The binder, an antibody Fv, covers a mixed surface of coenzyme F420 hydrogenase subunit delta (FrhD) from Methanocaldococcus jannaschii. Strands and helices supply aliphatic and acidic side chains, while loops add tryptophans, prolines and further acidic groups. All structures and binding outcomes described here are computed, and none has been checked by experiment.

Target sequence: MNETMKAEIESQDDELFDLTPSYLKKEIMVLACGNILFADDGFSVHVIEKLNKILTDKEKQKIALVDAGAGAPQQVLTLIDENSKTKKIIVVDVIDWGIKPGEIKIIEKDELPNPKYHRLDSHDWPLAPLLREVAEKYNIEVKVVGCQAKYISEPDVYIGLSEEVEKAVDKAVEIILRELRGD

Starting design: VH: QVQLVQSGAEVKKPGASVKVSCKASGYTFTGYYMNWVRQAPGQGLEWMGDINPNSGGTNYDEKFQGRVTMTRDTSISTAYMELSRLRSDDTAVYYCARGYYRFTYGYMDVWGQGTTVTVSS VL: DIQMTQSPSFLSASVGDRVTITCRASQGISSYLAWYQQKPEKAPKRLIYAASSLQSGVPSRFSGSGSGTEFTLTISSLQPEDFATYYCQQYNSYPYTFGQGTKLEIK

A model of the two together, with the target as the first chain:
Amino acid sequence: MNETMKAEIESQDDELFDLTPSYLKKEIMVLACGNILFADDGFSVHVIEKLNKILTDKEKQKIALVDAGAGAPQQVLTLIDENSKTKKIIVVDVIDWGIKPGEIKIIEKDELPNPKYHRLDSHDWPLAPLLREVAEKYNIEVKVVGCQAKYISEPDVYIGLSEEVEKAVDKAVEIILRELRGD
Amino acid sequence: QVQLVQSGAEVKKPGASVKVSCKASGYTFTGYYMNWVRQAPGQGLEWMGDINPNSGGTNYDEKFQGRVTMTRDTSISTAYMELSRLRSDDTAVYYCARGYYRFTYGYMDVWGQGTTVTVSS
Amino acid sequence: DIQMTQSPSFLSASVGDRVTITCRASQGISSYLAWYQQKPEKAPKRLIYAASSLQSGVPSRFSGSGSGTEFTLTISSLQPEDFATYYCQQYNSYPYTFGQGTKLEIK
């Protein structure tokens, strides 16, 4: 689903070898959070599926579409370091903000929680403050495109979005395309 | 349907430890943070810390660092809070409370019934 | 740590009154604030989250407002079942902290 680039660079110079994940070699990351198996929790996967069809091959040279649903999005973020090419992260997820189902809220970097981090030898950060920490450390632009869920079926499997959240997919795609294209 | 059921009341002497359990049902246990909050008689609410049941990682208020240990057993969907070296001012009702873990974390939507811990000589 | 200060600590009002409880944070917390209701011998119940978002199943006479450092919980027409203690809680930063509580008595 997400862009997978298996381009091995064979160097004629000794030992030139790059194991950096391909999504960190691109300037813009669109990070989808959530699980398509649990009704509206699949919102972000539907968004990146549409983006994948809409973005040109040229645009995809700069933009990584990353589905972290089965994996932890924390793991994606913790691999970012000073050598990564990432300059902007757009997170796509459902939220519980108490607004109307299907309504979209944009959360900027300075609106993300900044809880006190208190242990020298370990962190177990919730996703939002982790995103802010990584972004501030590496000077990365951030937006969170959050859709108010109506129904999340967990632990029961149900594939499909509520009517309100389904309609929000196109709205989210439009917002993200403007962000990606500088509008 | 979502339910948190805590272990029963405890009476302890100063210097002892107490371990309170919180059994979760009706949701995916590893998908939400578990918070521990206490309330001394006639007093307000005091956050003690939380645990991520998926990773086992914890965050403690400094007041309890070194005395509190939060753990979980994912096979039985149960969180635990252990407080050591008890003092009389640890007498309180101890609550577990589930928190949402993504971009709307930190508020507590479902609470256990509370466990009364009395520390007296 | 972010200190949360509620006002007033005690409030006595009549059925039908409009009641306002305020909560002040010692540092900016954006909209990462929740309001809880606690009846005697019971666990707290969430009323409001994200400063102004009403929990499903909570009567519409409850509302929340504010951002940054100043927040308000309003009960537009007080009912007998609203006798309780009310707490604000910030969840912007660890450690999470609660206000000292406001005990509401019905005349």

Residues are numbered sequentially along each chain, without an antibody numbering scheme. In the starting CDR-H3, heavy R102 forms salt bridges with target D41 and D93, and heavy F103 lies among mostly aliphatic side chains. CDR-H2 hydrogen bonds to target D124, and the light chain covers target D96 to G98 and E111 to N114. Each variant is made from, and compared with, the best design so far, called the parent sequence.

Variant 1 carries heavy G99D/T104W/Y105S in CDR-H3. G99 has no steady target contact, T104 rests on target D96, and Y105 lies against target P113 and A128. The result is a predicted loss, and the parent sequence stays. Heavy W104 reaches target W97 and I107, heavy S105 meets target P126, and heavy D99 finds no target partner. A charge in place of glycine may disturb the loop, although the mutations cannot be separated here.

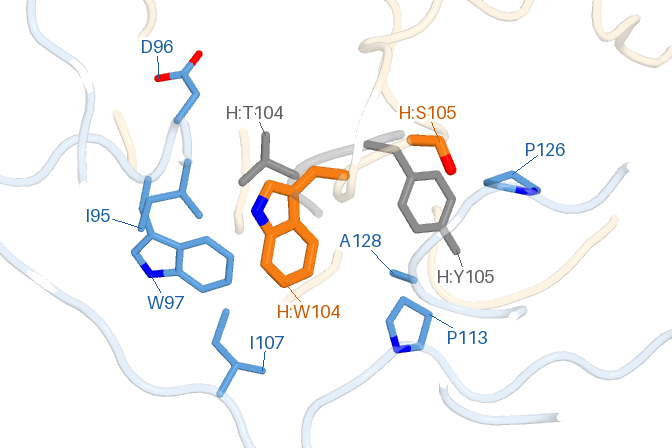
Heavy T104W/Y105S near target W97, I107 and P126, with old side chains in gray, new ones in orange and target residues in blue. Only one of the repeated predictions is pictured each time, with dashes for its possible hydrogen bonds; only those that persist from model to model count as bonds in the text.

Variant 2 is heavy F103Y/T104W/Y105S, pairing the same changes at 104 and 105 with replacement of F103, which contacts target V91, D93, L112, L127, A128, L131 and V144. Predicted binding is about unchanged, so the variant is not kept. Heavy Y103 hydrogen bonds to target D93 but retains only L127 and A128 among its nonpolar partners. Heavy W104 spreads over target I95, W97, I107, L112 and A128, while heavy S105 makes no lasting contact. Packing gained at one position may offset packing lost at its neighbors.

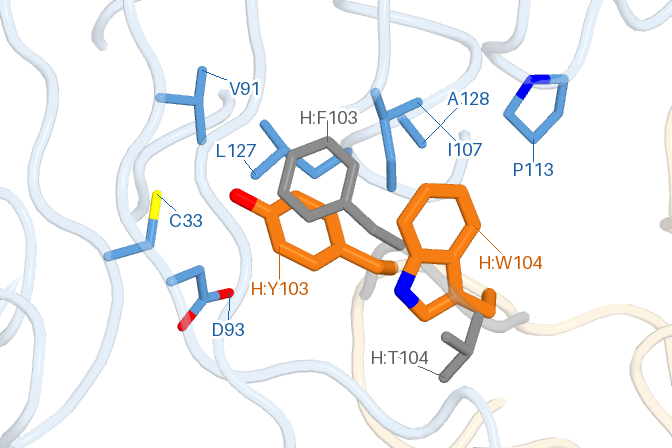
Heavy F103Y/T104W with target V91, D93, I107, L127 and A128.

Variant 3, heavy F103L/Y105S, removes the ring in the target's aliphatic cluster and the ring against target P113 and A128. It is expected to be a stronger binder and becomes the parent sequence. Heavy L103 contacts target V91, D93, L127 and A128, and heavy S105 only grazes target P126. The reduced contacts do not explain the gain, though a less bulky loop may settle more easily.

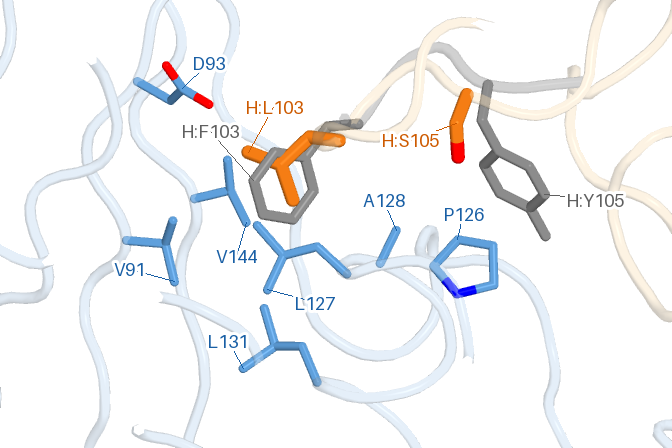
Heavy F103L/Y105S with target V91, D93, P126, L127 and A128.

Variant 4 makes the single mutation heavy T104W, where threonine now touches target I95 and W97. A predicted gain follows, and the mutation is carried forward. Tryptophan keeps those partners and adds target I107, P113 and A128. The broad indole probably covers this nonpolar patch well enough to outweigh the lost hydrogen bond from heavy Y107 to target D96. This sequence differs from variant 2 only at heavy 103, so leucine is favored over tyrosine in this setting.

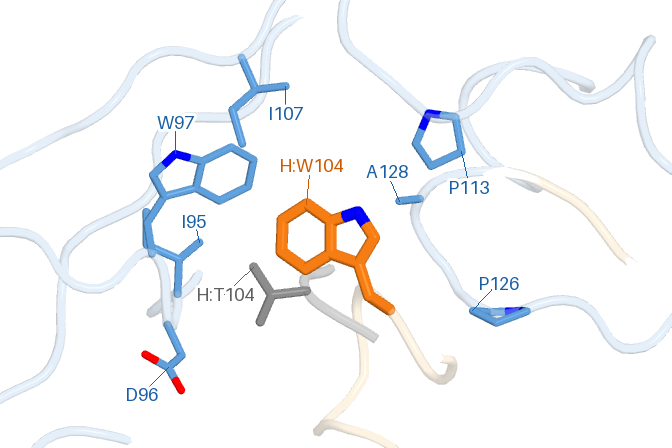
Heavy T104W with target I95, W97, I107, P113 and A128.

Variant 5 introduces heavy N54R/L103F/W104F. N54, in CDR-H2, hydrogen bonds to the target G71 backbone, L103 touches target D93 and L127 and bonds backbone to backbone with target A128, and W104 covers the patch just described. This is expected to be a weaker binder and is set aside. Heavy R54 merely rests on target G71, heavy F103 reaches target L112, L131 and V144 again, and heavy F104 misses target I95. Hydrogen bonds to target S122 and D124 also disappear, suggesting that the heavy chain sits less well overall.

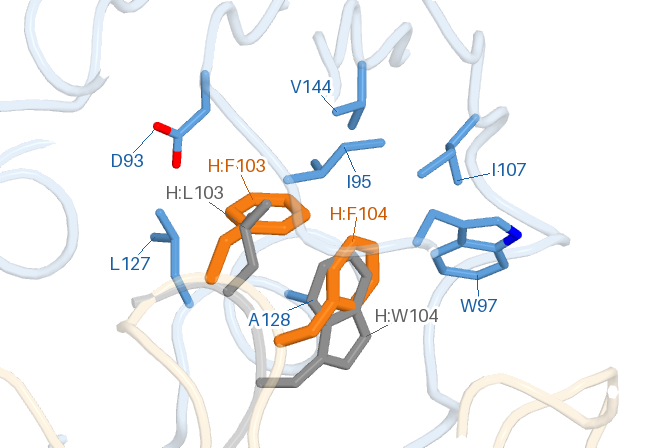
Heavy L103F/W104F with target I95, W97, I107, L127 and V144.

Variant 6 is heavy N35H/D50R/L103F. N35 in CDR-H1 and D50 in CDR-H2 have no consistent target partners, whereas L103 engages target D93, L127 and A128. The predicted loss is large, and the parent sequence stands. No reliable complex emerges, so new contacts cannot be assigned. The charge reversal at heavy 50 could disturb the support of the binding loops, but this is conjecture.

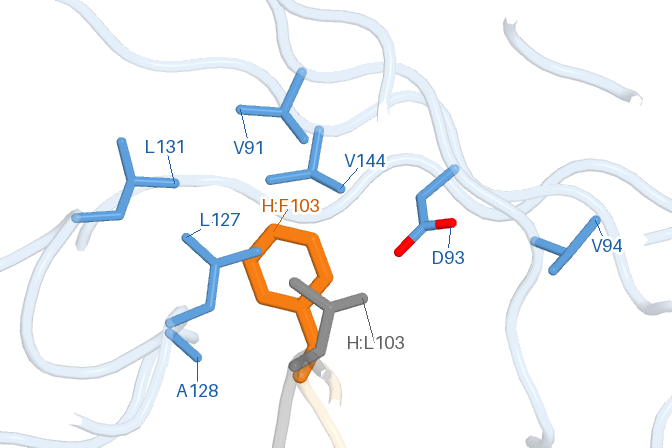
Heavy L103F with target V91, D93, L127, A128 and V144.

Variant 7 combines heavy R102V with light Y32L/N92I. Besides its salt bridges, heavy R102 contacts target C33, A70 and P73. Light Y32, in CDR-L1, lies on target W97 and P113 and bonds to the E111 backbone, while light N92, in CDR-L3, brushes the target loop around N114. The variant is expected to be a much weaker binder and is dropped. Its placement on the target is uncertain. Removing the positive charge that pairs with target D41 and D93 is a plausible cause, though the light-chain mutations may contribute.

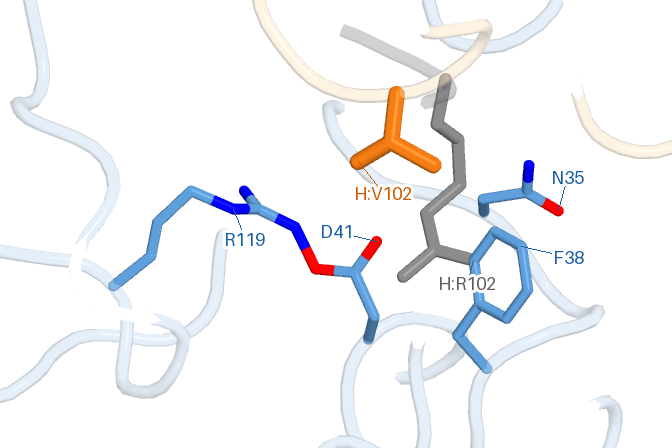
Heavy R102V with target N35, F38, D41 and R119.

In variant 8, heavy Y100S/L103F, the CDR-H3 tyrosine being replaced leans on target D96, and the leucine on target D93 and L127. Predicted binding weakens, leaving the parent sequence in place. Heavy S100 has no stable contact, and heavy F103 meets target L127, A128 and V144 without the backbone bond to A128. Bonds to target S122 and D124 are lost too. Either the missing tyrosine or the larger residue at 103 could be responsible.

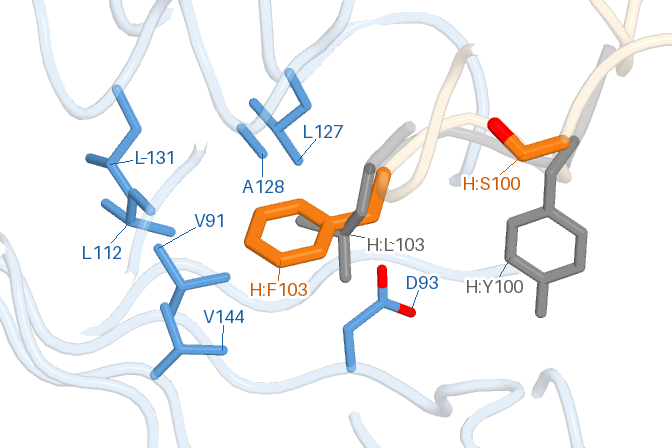
Heavy Y100S/L103F with target D93, L127, A128 and V144.

Variant 9, heavy L103F/G106Y, changes that same leucine and a CDR-H3 glycine with no regular target contact. It gives a predicted loss and is not retained. The binder shifts: heavy Y106 occupies target P113, P126, A128 and P129, and heavy F103 moves to target V94, I95, D96 and I152. Target E154 leaves heavy T28 and pairs with heavy R102. The added tyrosine may displace the loop from its earlier seat.

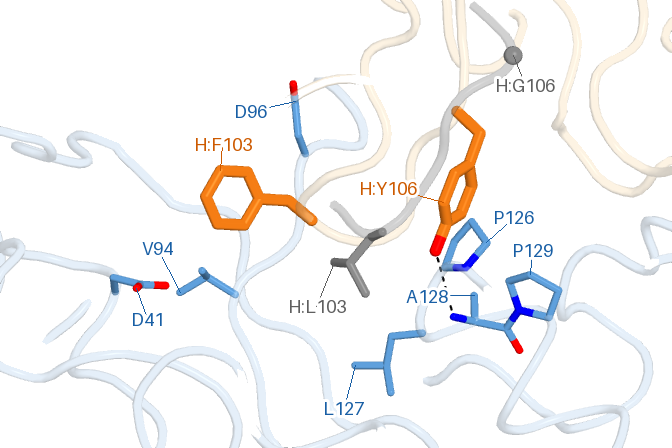
Heavy L103F/G106Y with target V94, D96, P126, A128 and P129.

Variant 10 joins heavy Y33W in CDR-H1 to light S93T in CDR-L3. The tyrosine hydrogen bonds to target D124 and W125 and rests on P126, and the serine touches target Y117. A slight predicted gain makes this the parent sequence. Heavy W33 trades those hydrogen bonds for packing across target D124 to P126, while light T93 and N92 bond to the target N114 backbone. Broader aromatic coverage, the new light-chain bonds or both may account for the small difference.

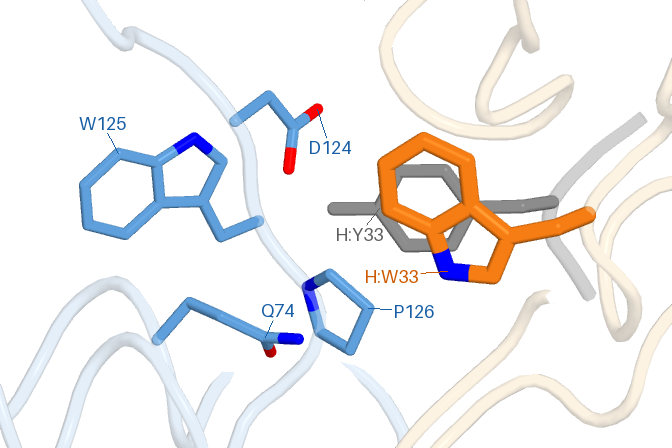
Heavy Y33W with target Q74, D124, W125 and P126.

Variant 11 carries heavy G31Y/D61A and light Y91W, at CDR-H1, framework and CDR-L3 positions that lack steady target contacts. Expected binding stays about level, and the parent sequence is kept. Heavy Y31 hydrogen bonds to target N35 and contacts F38, A70 and E154, light W91 reaches target W97, and heavy A61 remains unengaged. Why the added contacts bring no benefit is unclear.

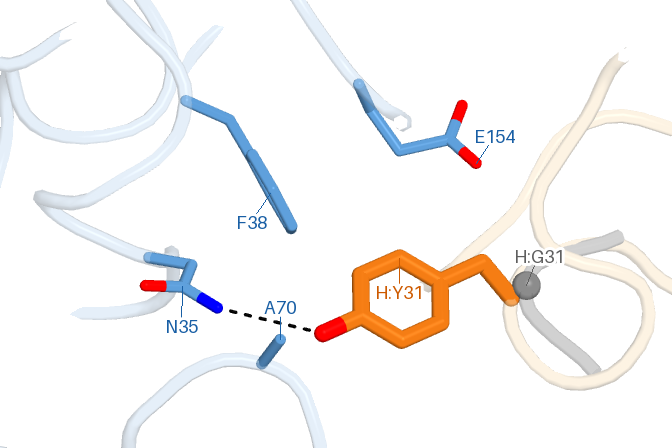
Heavy G31Y with target N35, F38, A70 and E154.

Variant 12 is heavy T28I/N54R. T28, in CDR-H1, hydrogen bonds to target E154, and N54 has no persistent contact in this parent sequence. Neither a clear gain nor a clear loss is predicted, and the mutations are left behind. Heavy I28 lies against target F38, E154 and P155, bonding to E154 through its backbone, while heavy R54 skims target G71. The new packing may be balanced by losses such as the bond from heavy S55 to target D124.

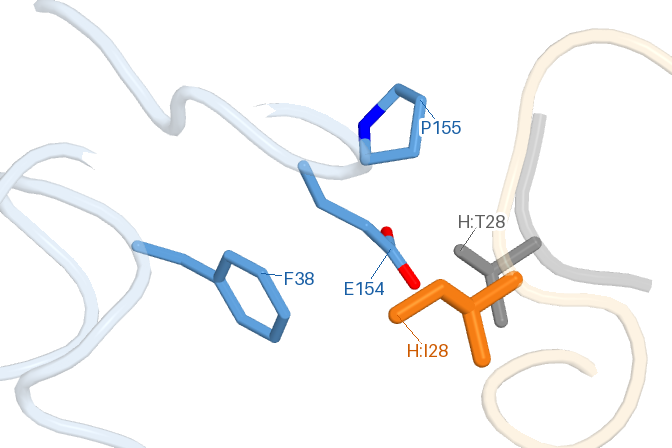
Heavy T28I with target F38, E154 and P155.

Variant 13, heavy N54R/M108F, alters CDR-H2 and CDR-H3 residues that do not consistently touch the target. It is expected to bind about as well as the parent sequence, which stays. Heavy R54 rests on target G71, and heavy F108 finds no target partner. The arginine forms no salt bridge, which may explain why it adds little.

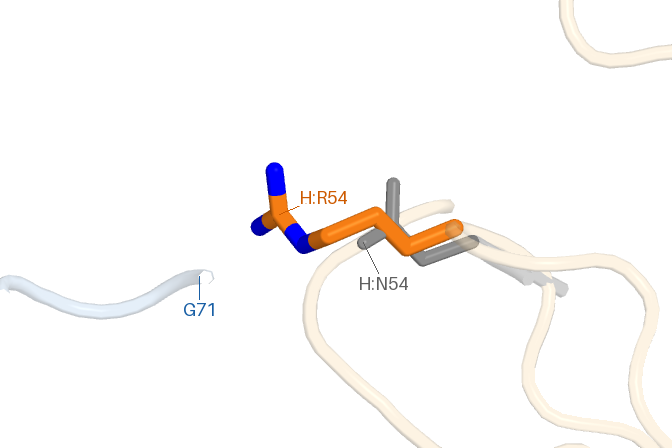
Heavy N54R with target G71.

Variant 14 combines heavy M108F/V110Y in CDR-H3 with light Y91W, again at positions without lasting target contacts. Predicted binding is essentially the same, and nothing is carried forward. Light W91 touches target W97, as in variant 11, while neither heavy-chain residue engages. Target W97 is already well covered, so another ring may offer little.

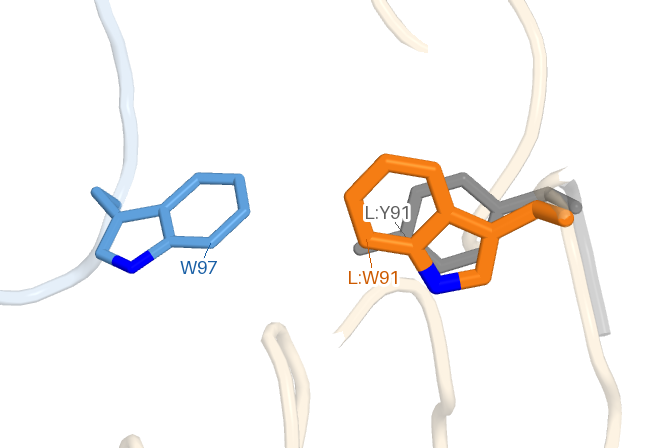
Light Y91W with target W97.

Variant 15 makes the single mutation light S53Y in CDR-L2, where serine hydrogen bonds to the target W97 backbone and sits against G98. The outcome is a large predicted loss, and the mutation is discarded. The complex cannot be modelled with confidence. Tyrosine is probably too bulky for this close approach to the target backbone and too long to reproduce the serine's bond.

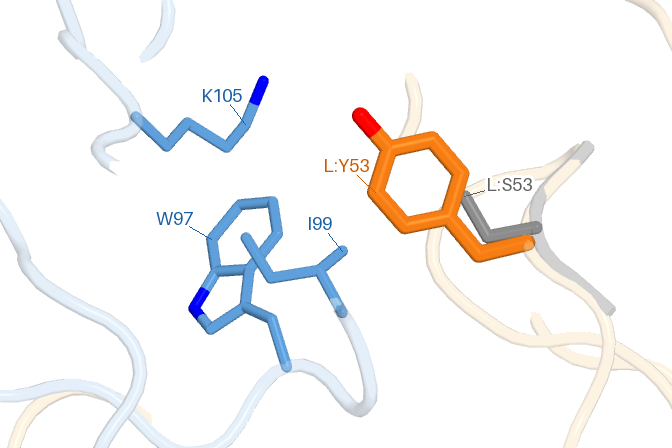
Light S53Y with target W97, I99 and K105.

The best design overall is variant 10, which carries heavy Y33W/F103L/T104W/Y105S and light S93T. Its interface is confidently modelled, and it is expected to be a much stronger binder than the starting design.

Final design: VH: QVQLVQSGAEVKKPGASVKVSCKASGYTFTGYWMNWVRQAPGQGLEWMGDINPNSGGTNYDEKFQGRVTMTRDTSISTAYMELSRLRSDDTAVYYCARGYYRLWSGYMDVWGQGTTVTVSS VL: DIQMTQSPSFLSASVGDRVTITCRASQGISSYLAWYQQKPEKAPKRLIYAASSLQSGVPSRFSGSGSGTEFTLTISSLQPEDFATYYCQQYNTYPYTFGQGTKLEIK

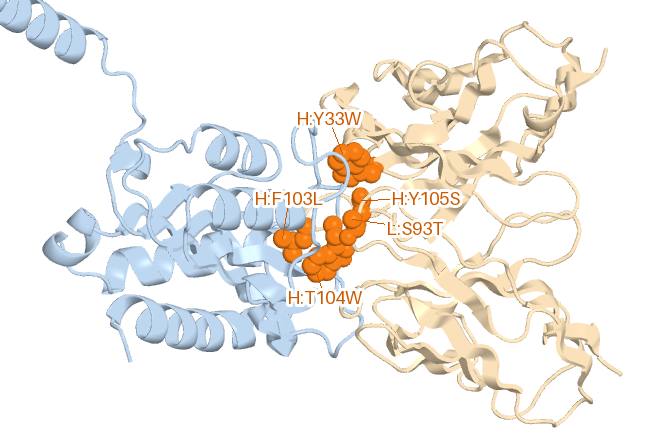
The whole final complex, with the target in pale blue, the binder in pale orange and side chains that differ from the start as orange spheres.

Against this target, the predictions favor a CDR-H3 that presents arginine at heavy 102 to target D41 and D93, leucine at heavy 103 to target L127 and A128, and tryptophan at heavy 104 to target I95, W97 and I107. The tryptophan has the most direct support. Every return to phenylalanine at heavy 103 gives a predicted loss, though always alongside other mutations. Around this core, the favored design has small residues at heavy 105 and 106, aromatic rings at heavy 33 and light 32 against target P126 and W97 respectively, and short hydroxyl-bearing side chains at light 53 and 93 that bond to the target backbone.

The predictions argue most clearly against a bulky ring at light 53. On the weaker evidence of combined mutations, they also disfavor removing heavy R102, heavy Y100 or light Y32, replacing the glycines at heavy 99 and 106, and changing heavy N35 and D50. Larger side chains at heavy 28, heavy 31 and light 91 add contacts without a predicted gain in the combinations tried.